# Mutations in a minibinder against an Algoriella phosphoribosylpyrophosphate synthetase

The binder covers a surface of Algoriella phosphoribosylpyrophosphate synthetase made of a helix, the neighboring strands and an acidic loop. Charged side chains are common here, interspersed with aliphatic and aromatic ones. The binder is a helical protein of 92 residues whose first helix makes most of the contacts, with others from its second and fourth helices and a loop.

Target sequence, possibly a single domain of the enzyme: MKEKIQYRYKATAEALNELKELGYTIDYNIEKEQIKAEPANFDITYIYRYEGNSDPDDESSVYGIVNNKSNEKGVYVVGNLSTDDDVDHFLVDLEIKRRTVE

Starting binder sequence: SKKKKKKIRRLKVKFYRLALDALNYLDELFEAYGASKKLIRLYRKLDRAVDRRDYKEAERTLKEIVKELGDETIAYHYRRVKRWGEKIKRAQ

Predicted complex (target, then binder):
Amino acid sequence: MKEKIQYRYKATAEALNELKELGYTIDYNIEKEQIKAEPANFDITYIYRYEGNSDPDDESSVYGIVNNKSNEKGVYVVGNLSTDDDVDHFLVDLEIKRRTVE
Amino acid sequence: SKKKKKKIRRLKVKFYRLALDALNYLDELFEAYGASKKLIRLYRKLDRAVDRRDYKEAERTLKEIVKELGDETIAYHYRRVKRWGEKIKRAQ
Repeated sequence: MKEKIQYRYKATAEALNELKELGYTIDYNIEKEQIKAEPANFDITYIYRYEGNSDPDDESSVYGIVNNKSNEKGVYVVGNLSTDDDVDHFLVDLEIKRRTVE
Repeated sequence: SKKKKKKIRRLKVKFYRLALDALNYLDELFEAYGASKKLIRLYRKLDRAVDRRDYKEAERTLKEIVKELGDETIAYHYRRVKRWGEKIKRAQ
């Protein structure tokens, strides 16, 4: 049974530090082709959201991602502008799927 | 055009992220305090609209939730969702 996605509200730098301490050492912004090649292996375990103080458009998200085949773990950072359209779309679809029950 | 379709797709990805943030807040709120039958019905409607990728219905339903709940935090979530919904409409 998959663990529930853990949501935290922290700035990007703090999120990255916390995820690094939890063993999320791969930078999937660099290694994103691994996700595109075998998306079914990947799942989300953490989502960090950050709300900007003065501009709602300055938000970022940090994902904690696991590869269930290799047991590797890494981070993926999304700002207001898309980092990679296909990975960004995949992660939103995966989060929606993890929510839907009925 | 391909550029137009890519822009709309990016805007929708952001829209659904913001809608998911609203749903996650409602999860925490309802777990802590419960919810009326009407709020649960609206919540489920919002969840289904997001699942079907119906951004217009998701935006409308979140507006109804704001009116029913009267909570400043959900109102904040709604304003962000609405702003991105407007961006999608302008790009089409």

All structures and outcomes below are computed predictions, untested by experiment. Mutations are always in the binder, and residues are numbered along each chain. Each variant is built on the best design so far, initially the starting binder, and compared with it.

## Leu20Gln

Leu20, in the binder's first helix, packs against Glu95, Ile96 and Arg99 of the target helix. With glutamine in its place, the design comes out far behind in the prediction. Gln20 still reaches target Glu95 and Ile96 but loses Arg99, which also loses its salt bridge to binder Asp47. A polar amide probably suits this patch poorly, since isoleucine and the carbon stems of the charged residues offer a largely nonpolar surface.

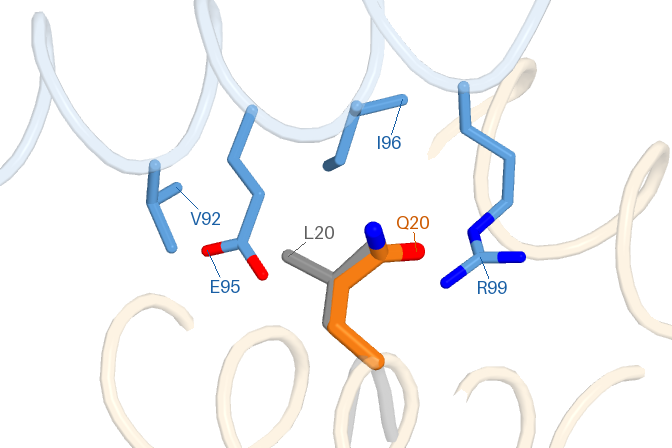
Leu20Gln beside target Val92, Glu95, Ile96 and Arg99, with the old side chain gray, the new one orange and target residues blue. Here and below, any dashes link polar atoms that lie close in one sampled model; a bond that most other predictions lack is treated as absent in the text.

## Leu20Tyr and Asn24Leu

This variant changes Leu20 together with Asn24, which lies one turn along and hydrogen-bonds to target Tyr7 and Arg99. It falls far behind. The prediction finds no reliable placement for the binder, so there are no new contacts to read. Tyrosine may be too bulky, or leucine may remove useful hydrogen bonds; the effects cannot be separated.

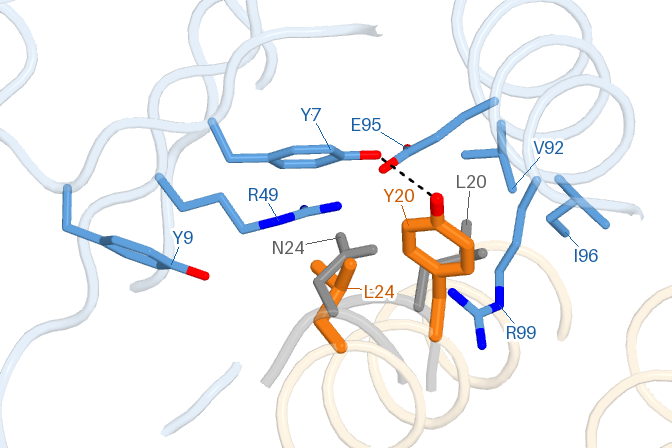
Leu20Tyr and Asn24Leu with target Tyr7, Tyr9, Arg49, Val92, Glu95, Ile96 and Arg99.

## Lys6Arg

Lys6, near the start of the binder's first helix, only grazes target Asp85. Arginine leaves the prediction essentially unchanged. It forms no lasting contact with the target, as might be expected of a conservative exchange at the rim of the interface.

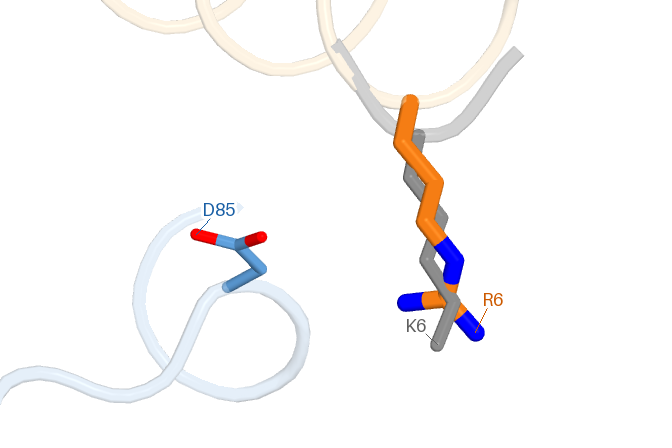
Lys6Arg near target Asp85.

## Arg10Tyr and His77Leu

Binder Arg10 packs against target Ser82 and Asp85 and forms a salt bridge with the latter, while His77, in the fourth helix, brushes target Glu51. The double mutation comes out level with the best design so far. Tyr10 hardly reaches the aspartate, and Leu77 has no stable partner. The salt bridge seems dispensable, although a new one between binder Arg17 and target Glu95 may compensate.

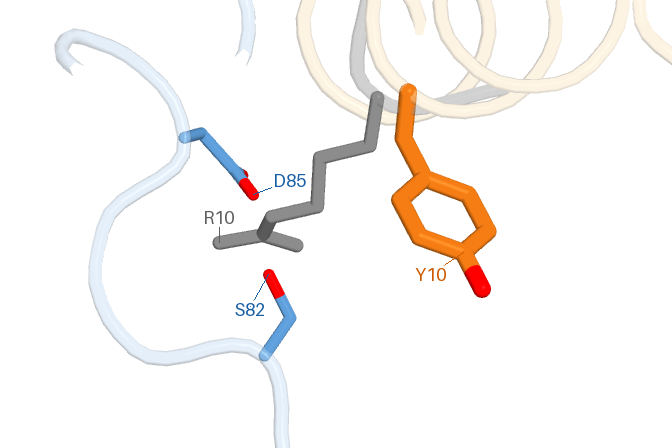
Arg10Tyr with target Ser82 and Asp85.

## Asp47Tyr

From the binder's second helix, Asp47 forms a salt bridge with target Arg99. The tyrosine variant comes out behind. Tyr47 packs against target Arg99 and Val101 and hydrogen-bonds to the backbone of Ile96. These additions apparently do not make up for putting a bulky, neutral ring where an acid faces the arginine.

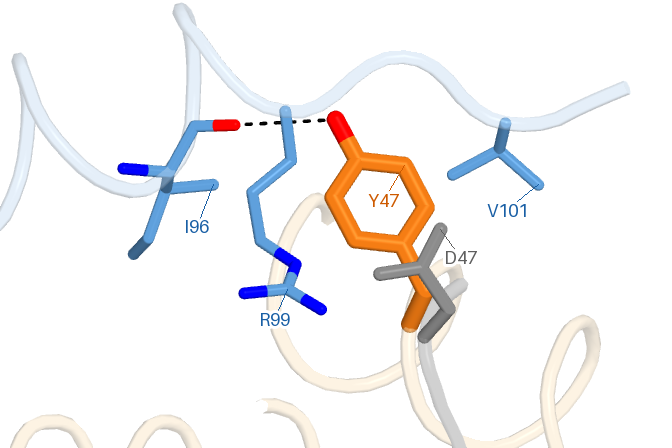
Asp47Tyr among target Ile96, Arg99 and Val101.

## Val13Thr and Glu28Arg

Both positions lie in the binder's first helix, where Val13 packs against target Asp88, His89 and Val92, and Glu28 has no consistent partner. The pair comes out ahead in the prediction and is carried forward as the best design so far.

Thr13 stays against target Asp88 and Val92, keeping valine's branched shape while adding a hydroxyl. Arg28 packs on target Tyr9 and forms a salt bridge with Glu51, which in turn loses its contacts with binder Tyr76 and Arg80. Reversing the charge near that glutamate is a plausible source of the gain, but neither mutation is tested alone.

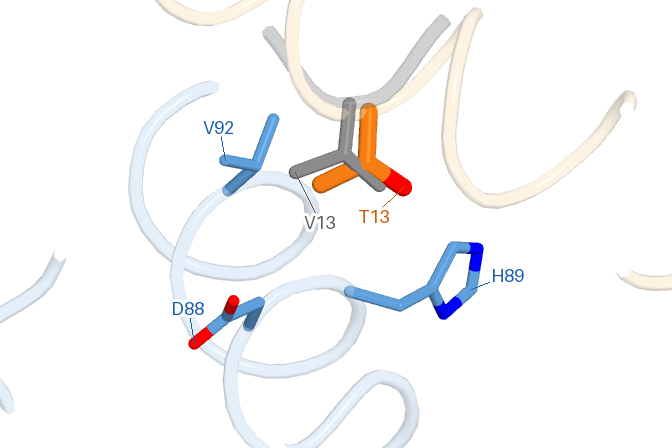
Val13Thr against target Asp88, His89 and Val92.

## Arg10His

In the updated binder, Arg10 still forms its salt bridge with target Asp85. Histidine makes no appreciable difference, and the arginine stays. His10 packs against the same aspartate and hydrogen-bonds to it, again suggesting that this position does not need a full positive charge.

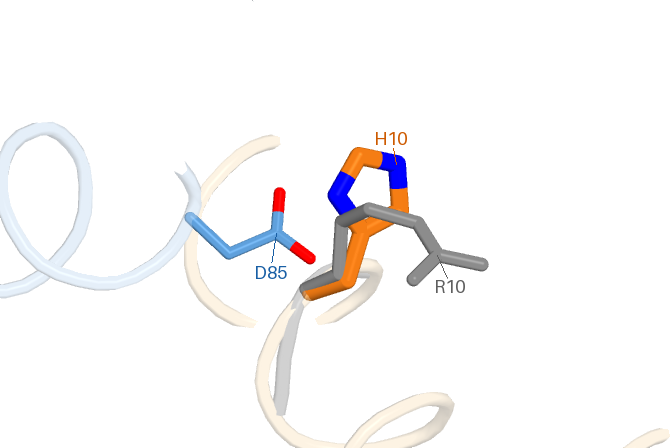
Arg10His beside target Asp85.

## Thr13Asn and Arg53Asn

Binder Thr13 rests on target Asp88 and Val92. Arg53, in a binder loop, forms a salt bridge with target Asp93 and packs against Ile96. Changing both to asparagine puts the design far behind. Asn13 touches target Asp88 and His89 but leaves Val92, while Asn53 loses the salt bridge and scarcely reaches Ile96. Either change could be responsible, as both loosen contact with the target helix's hydrophobic residues.

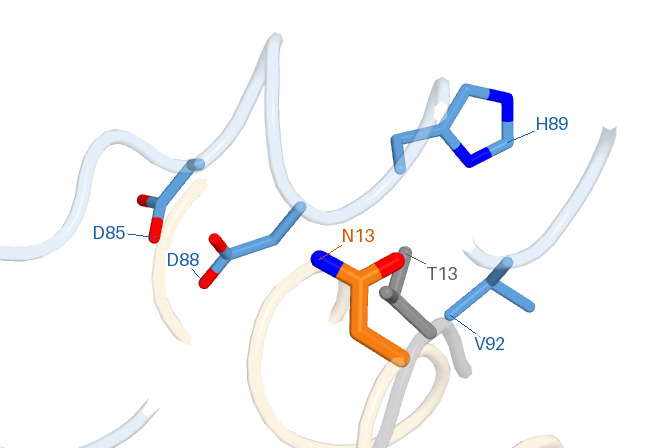
Thr13Asn with target Asp85, Asp88, His89 and Val92.

## Leu23Met

Leu23, in the binder's first helix, packs against target Arg99. The methionine variant is neither ahead nor behind. Met23 makes the same contact, so either nonpolar chain appears adequate. Binder Asp47 loses its salt bridge to that arginine without evident cost, which suggests that the setback with Tyr47 involves more than the missing bridge.

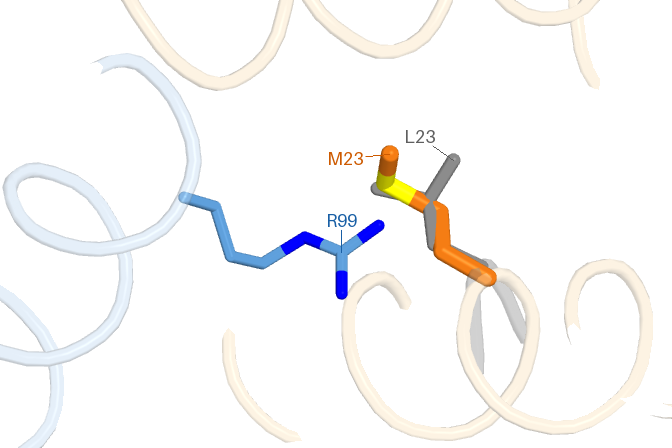
Leu23Met against target Arg99.

## Asp47Glu

Here binder Asp47, the salt-bridge partner of target Arg99, is lengthened by one carbon. The prediction barely moves. Glu47 keeps the bridge, so the site seems to accommodate an acid of either length more readily than a tyrosine.

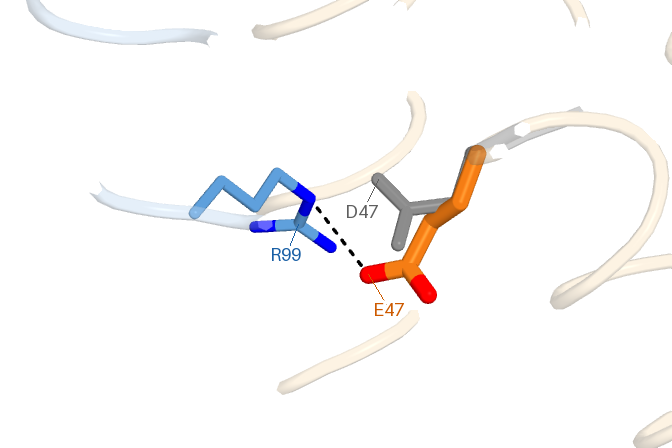
Asp47Glu facing target Arg99.

## Asp21Phe

Asp21, in the binder's first helix, packs against target Arg49 and forms a salt bridge with it, but also sits near the like-charged target Glu59. Phenylalanine comes out about even. Its ring retains the packing on Arg49, and losing the attraction to that arginine may be offset by removing the repulsion from the glutamate.

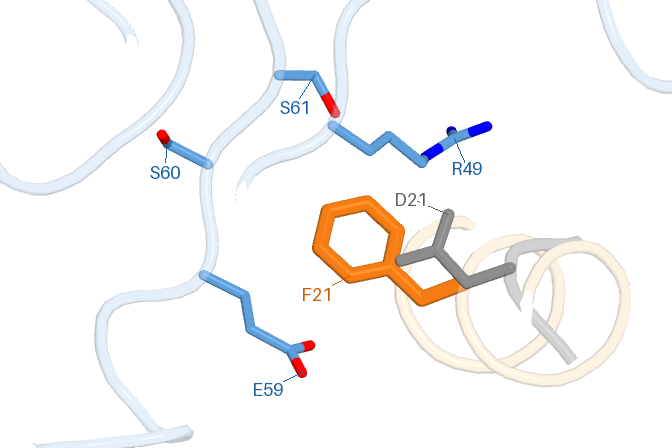
Asp21Phe with target Arg49, Glu59, Ser60 and Ser61.

## Asn24Glu and Arg80Gln

Binder Asn24 now packs on target Tyr7 and hydrogen-bonds to Arg99. Arg80, in the fourth helix, packs on target Pro56 and forms a salt bridge with Glu59. Together the mutations leave the design roughly where it stands. Glu24 keeps target Tyr7 and hydrogen-bonds to Tyr9 instead, while Gln80 retains only the proline contact. New bonds from binder Tyr76 and Arg83 to the target's acidic loop may balance the lost bridge.

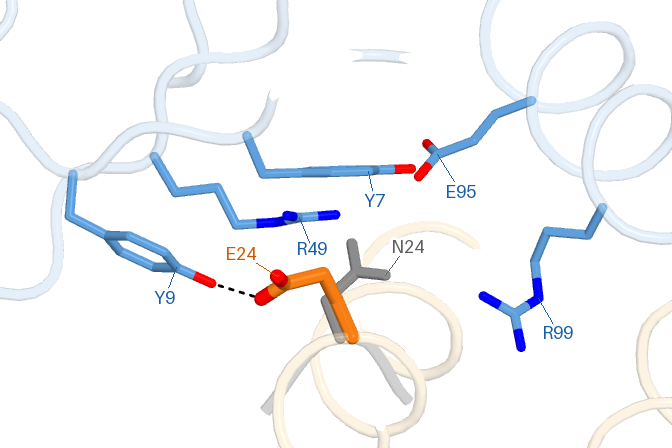
Asn24Glu with target Tyr7, Tyr9, Arg49, Glu95 and Arg99.

## Asp21His

This mutation again replaces binder Asp21, which pairs with target Arg49 close to Glu59. Histidine comes out ahead in the prediction and joins Thr13 and Arg28 in the best design so far.

His21 packs on target Arg49 and hydrogen-bonds to Glu51 and the backbone of Tyr50. Nearby, binder Asn24 gains a hydrogen bond to target Arg49. Phenylalanine also removes the negative charge and supplies a ring, yet brings no gain, so histidine's advantage probably lies in its ability to hydrogen-bond as well.

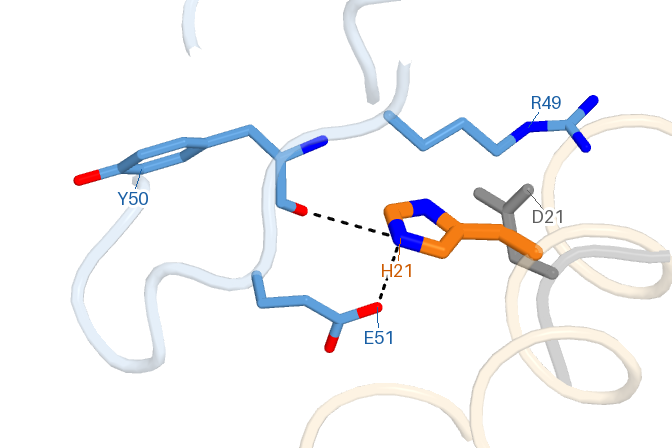
Asp21His beside target Arg49, Tyr50 and Glu51.

## His21Asp and His77Asn

Binder His21, which contacts target Arg49, Tyr50 and Glu51, reverts to aspartate, while His77, only marginally in touch with Glu51, becomes asparagine. The variant lands behind. Asp21 packs on target Arg49 but makes neither of histidine's hydrogen bonds, and Asn77 has no steady contact. The reversion is the likelier cause given the preceding comparison, although a contribution from Asn77 cannot be excluded.

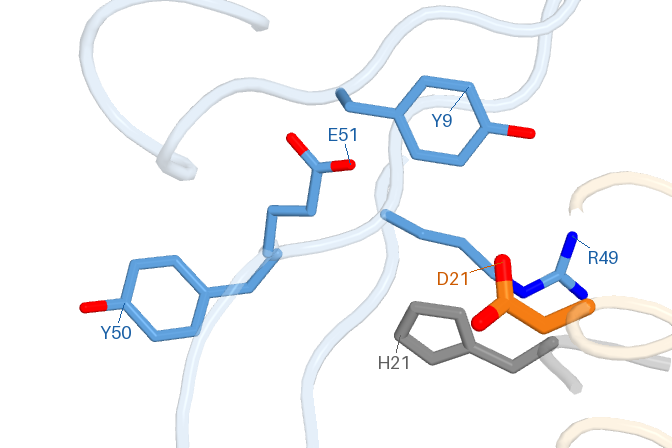
His21Asp with target Tyr9, Arg49, Tyr50 and Glu51.

## Thr13Gln and Arg53His

In the best design so far, Thr13 packs against target Asp88, His89 and Val92, and Arg53 engages target Asp93 and Ile96. This pair of mutations comes out far behind in the prediction. Gln13 loses target Val92, and His53 keeps only a hydrogen bond to Asp93. As with the two asparagines, contact with both hydrophobic residues suffers, but the positions again change together and their shares remain unknown.

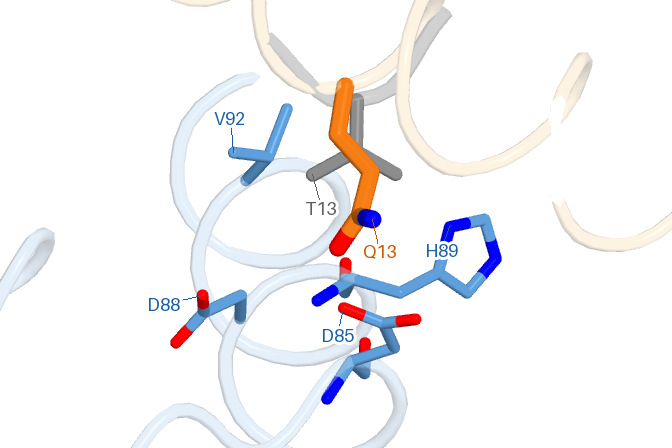
Thr13Gln with target Asp85, Asp88, His89 and Val92.

## Tyr76Arg and Trp84Tyr

In the binder's fourth helix, Tyr76 packs on target Asn53 and hydrogen-bonds to the backbone of Asp55, whereas Trp84 has no regular contact. Mutating both gives a comparable prediction. Arg76 merely skims target Asn53, and Tyr84 remains unengaged. Binder His21 also loses its bond to the target Tyr50 backbone, so neither that bond nor these loop contacts appear essential.

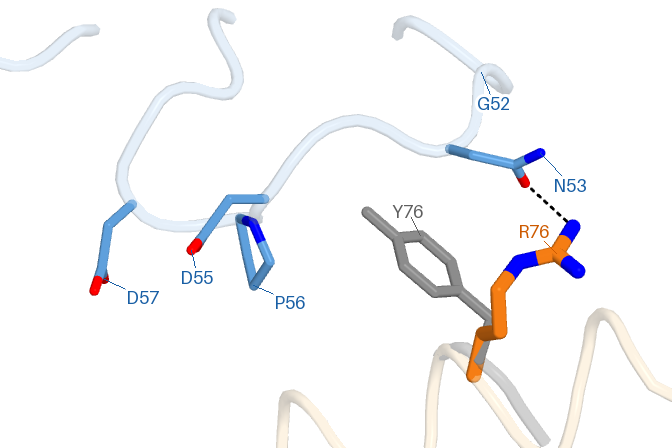
Tyr76Arg by target Gly52, Asn53, Asp55, Pro56 and Asp57.

## Lys14Glu

Lys14, in the binder's first helix, makes only slight contact with target Glu59. The charge reversal ends up level. Glu14 has no persistent partner and probably stays far enough from the acidic loop to be tolerated. Binder Arg17 gains bonds to target Tyr63 and Asp88, with no net benefit.

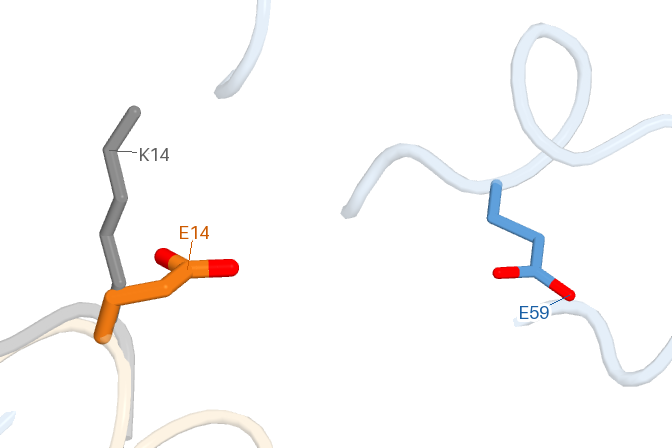
Lys14Glu near target Glu59.

## Asp51Lys

Asp51, in the binder's second helix, packs against target Thr100. With lysine, the design finishes on a par with the best design so far and is not retained. Lys51 packs on target Ile96 and Arg99 and hydrogen-bonds to the latter's backbone, while neighboring binder residues reach the target's C-terminal tail. The contacts do not explain why these additions bring no gain.

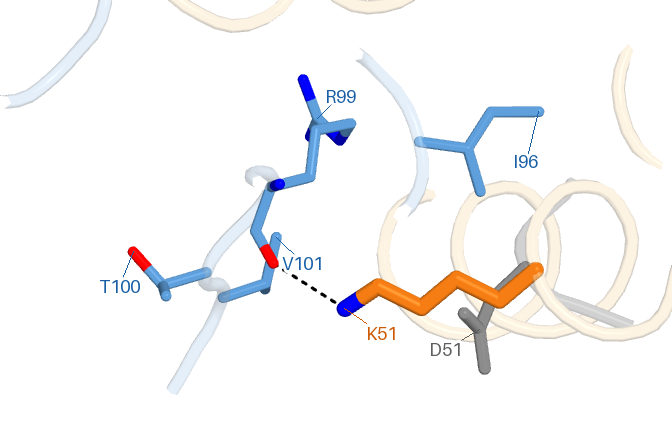
Asp51Lys with target Ile96, Arg99, Thr100 and Val101.

## The final design and the target's preferences

The best design overall carries Val13Thr, Asp21His and Glu28Arg. It comes out ahead of the starting binder, and its interface is predicted with confidence.

Final binder sequence: SKKKKKKIRRLKTKFYRLALHALNYLDRLFEAYGASKKLIRLYRKLDRAVDRRDYKEAERTLKEIVKELGDETIAYHYRRVKRWGEKIKRAQ

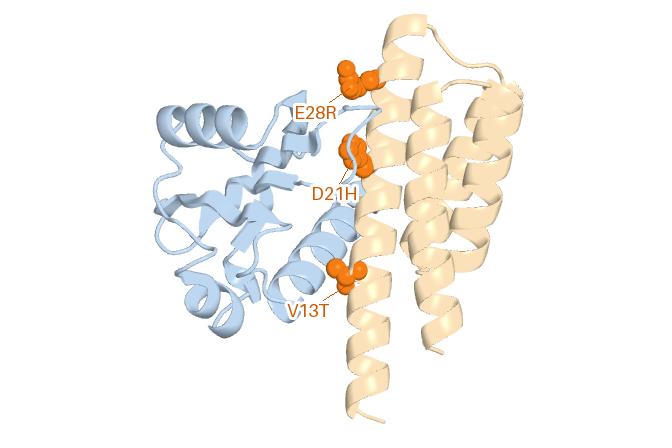
The final complex, with the target pale blue, the binder pale orange and side chains that differ from the start as orange spheres.

Along the target helix, the predictions favor close packing on Val92 and Ile96. Binder position 20 does best with leucine, the clearest single-residue preference. A small branched residue at 13 and arginine at 53, which reaches target Asp93, are favored too, though that evidence comes from paired mutations. Target Arg99 is well served by a nonpolar chain at binder position 23 and an acid at 47, with binder Asp27 and Tyr43 adding polar contacts.

Around target Tyr9, Arg49 and Glu51, the predictions favor histidine at binder position 21, which both packs and hydrogen-bonds, and a polar residue at 24. Arginine at 28 complements target Glu51, although its benefit is seen only alongside Thr13. Binder positions 6, 10, 14 and 51 and the tested sites in the fourth helix appear more permissive.

The predictions argue against glutamine at binder position 20, Tyr20 combined with Leu24, tyrosine at 47, a return to aspartate at 21, and replacing Thr13 and Arg53 together. Extra contacts at the rim do not by themselves put a design ahead.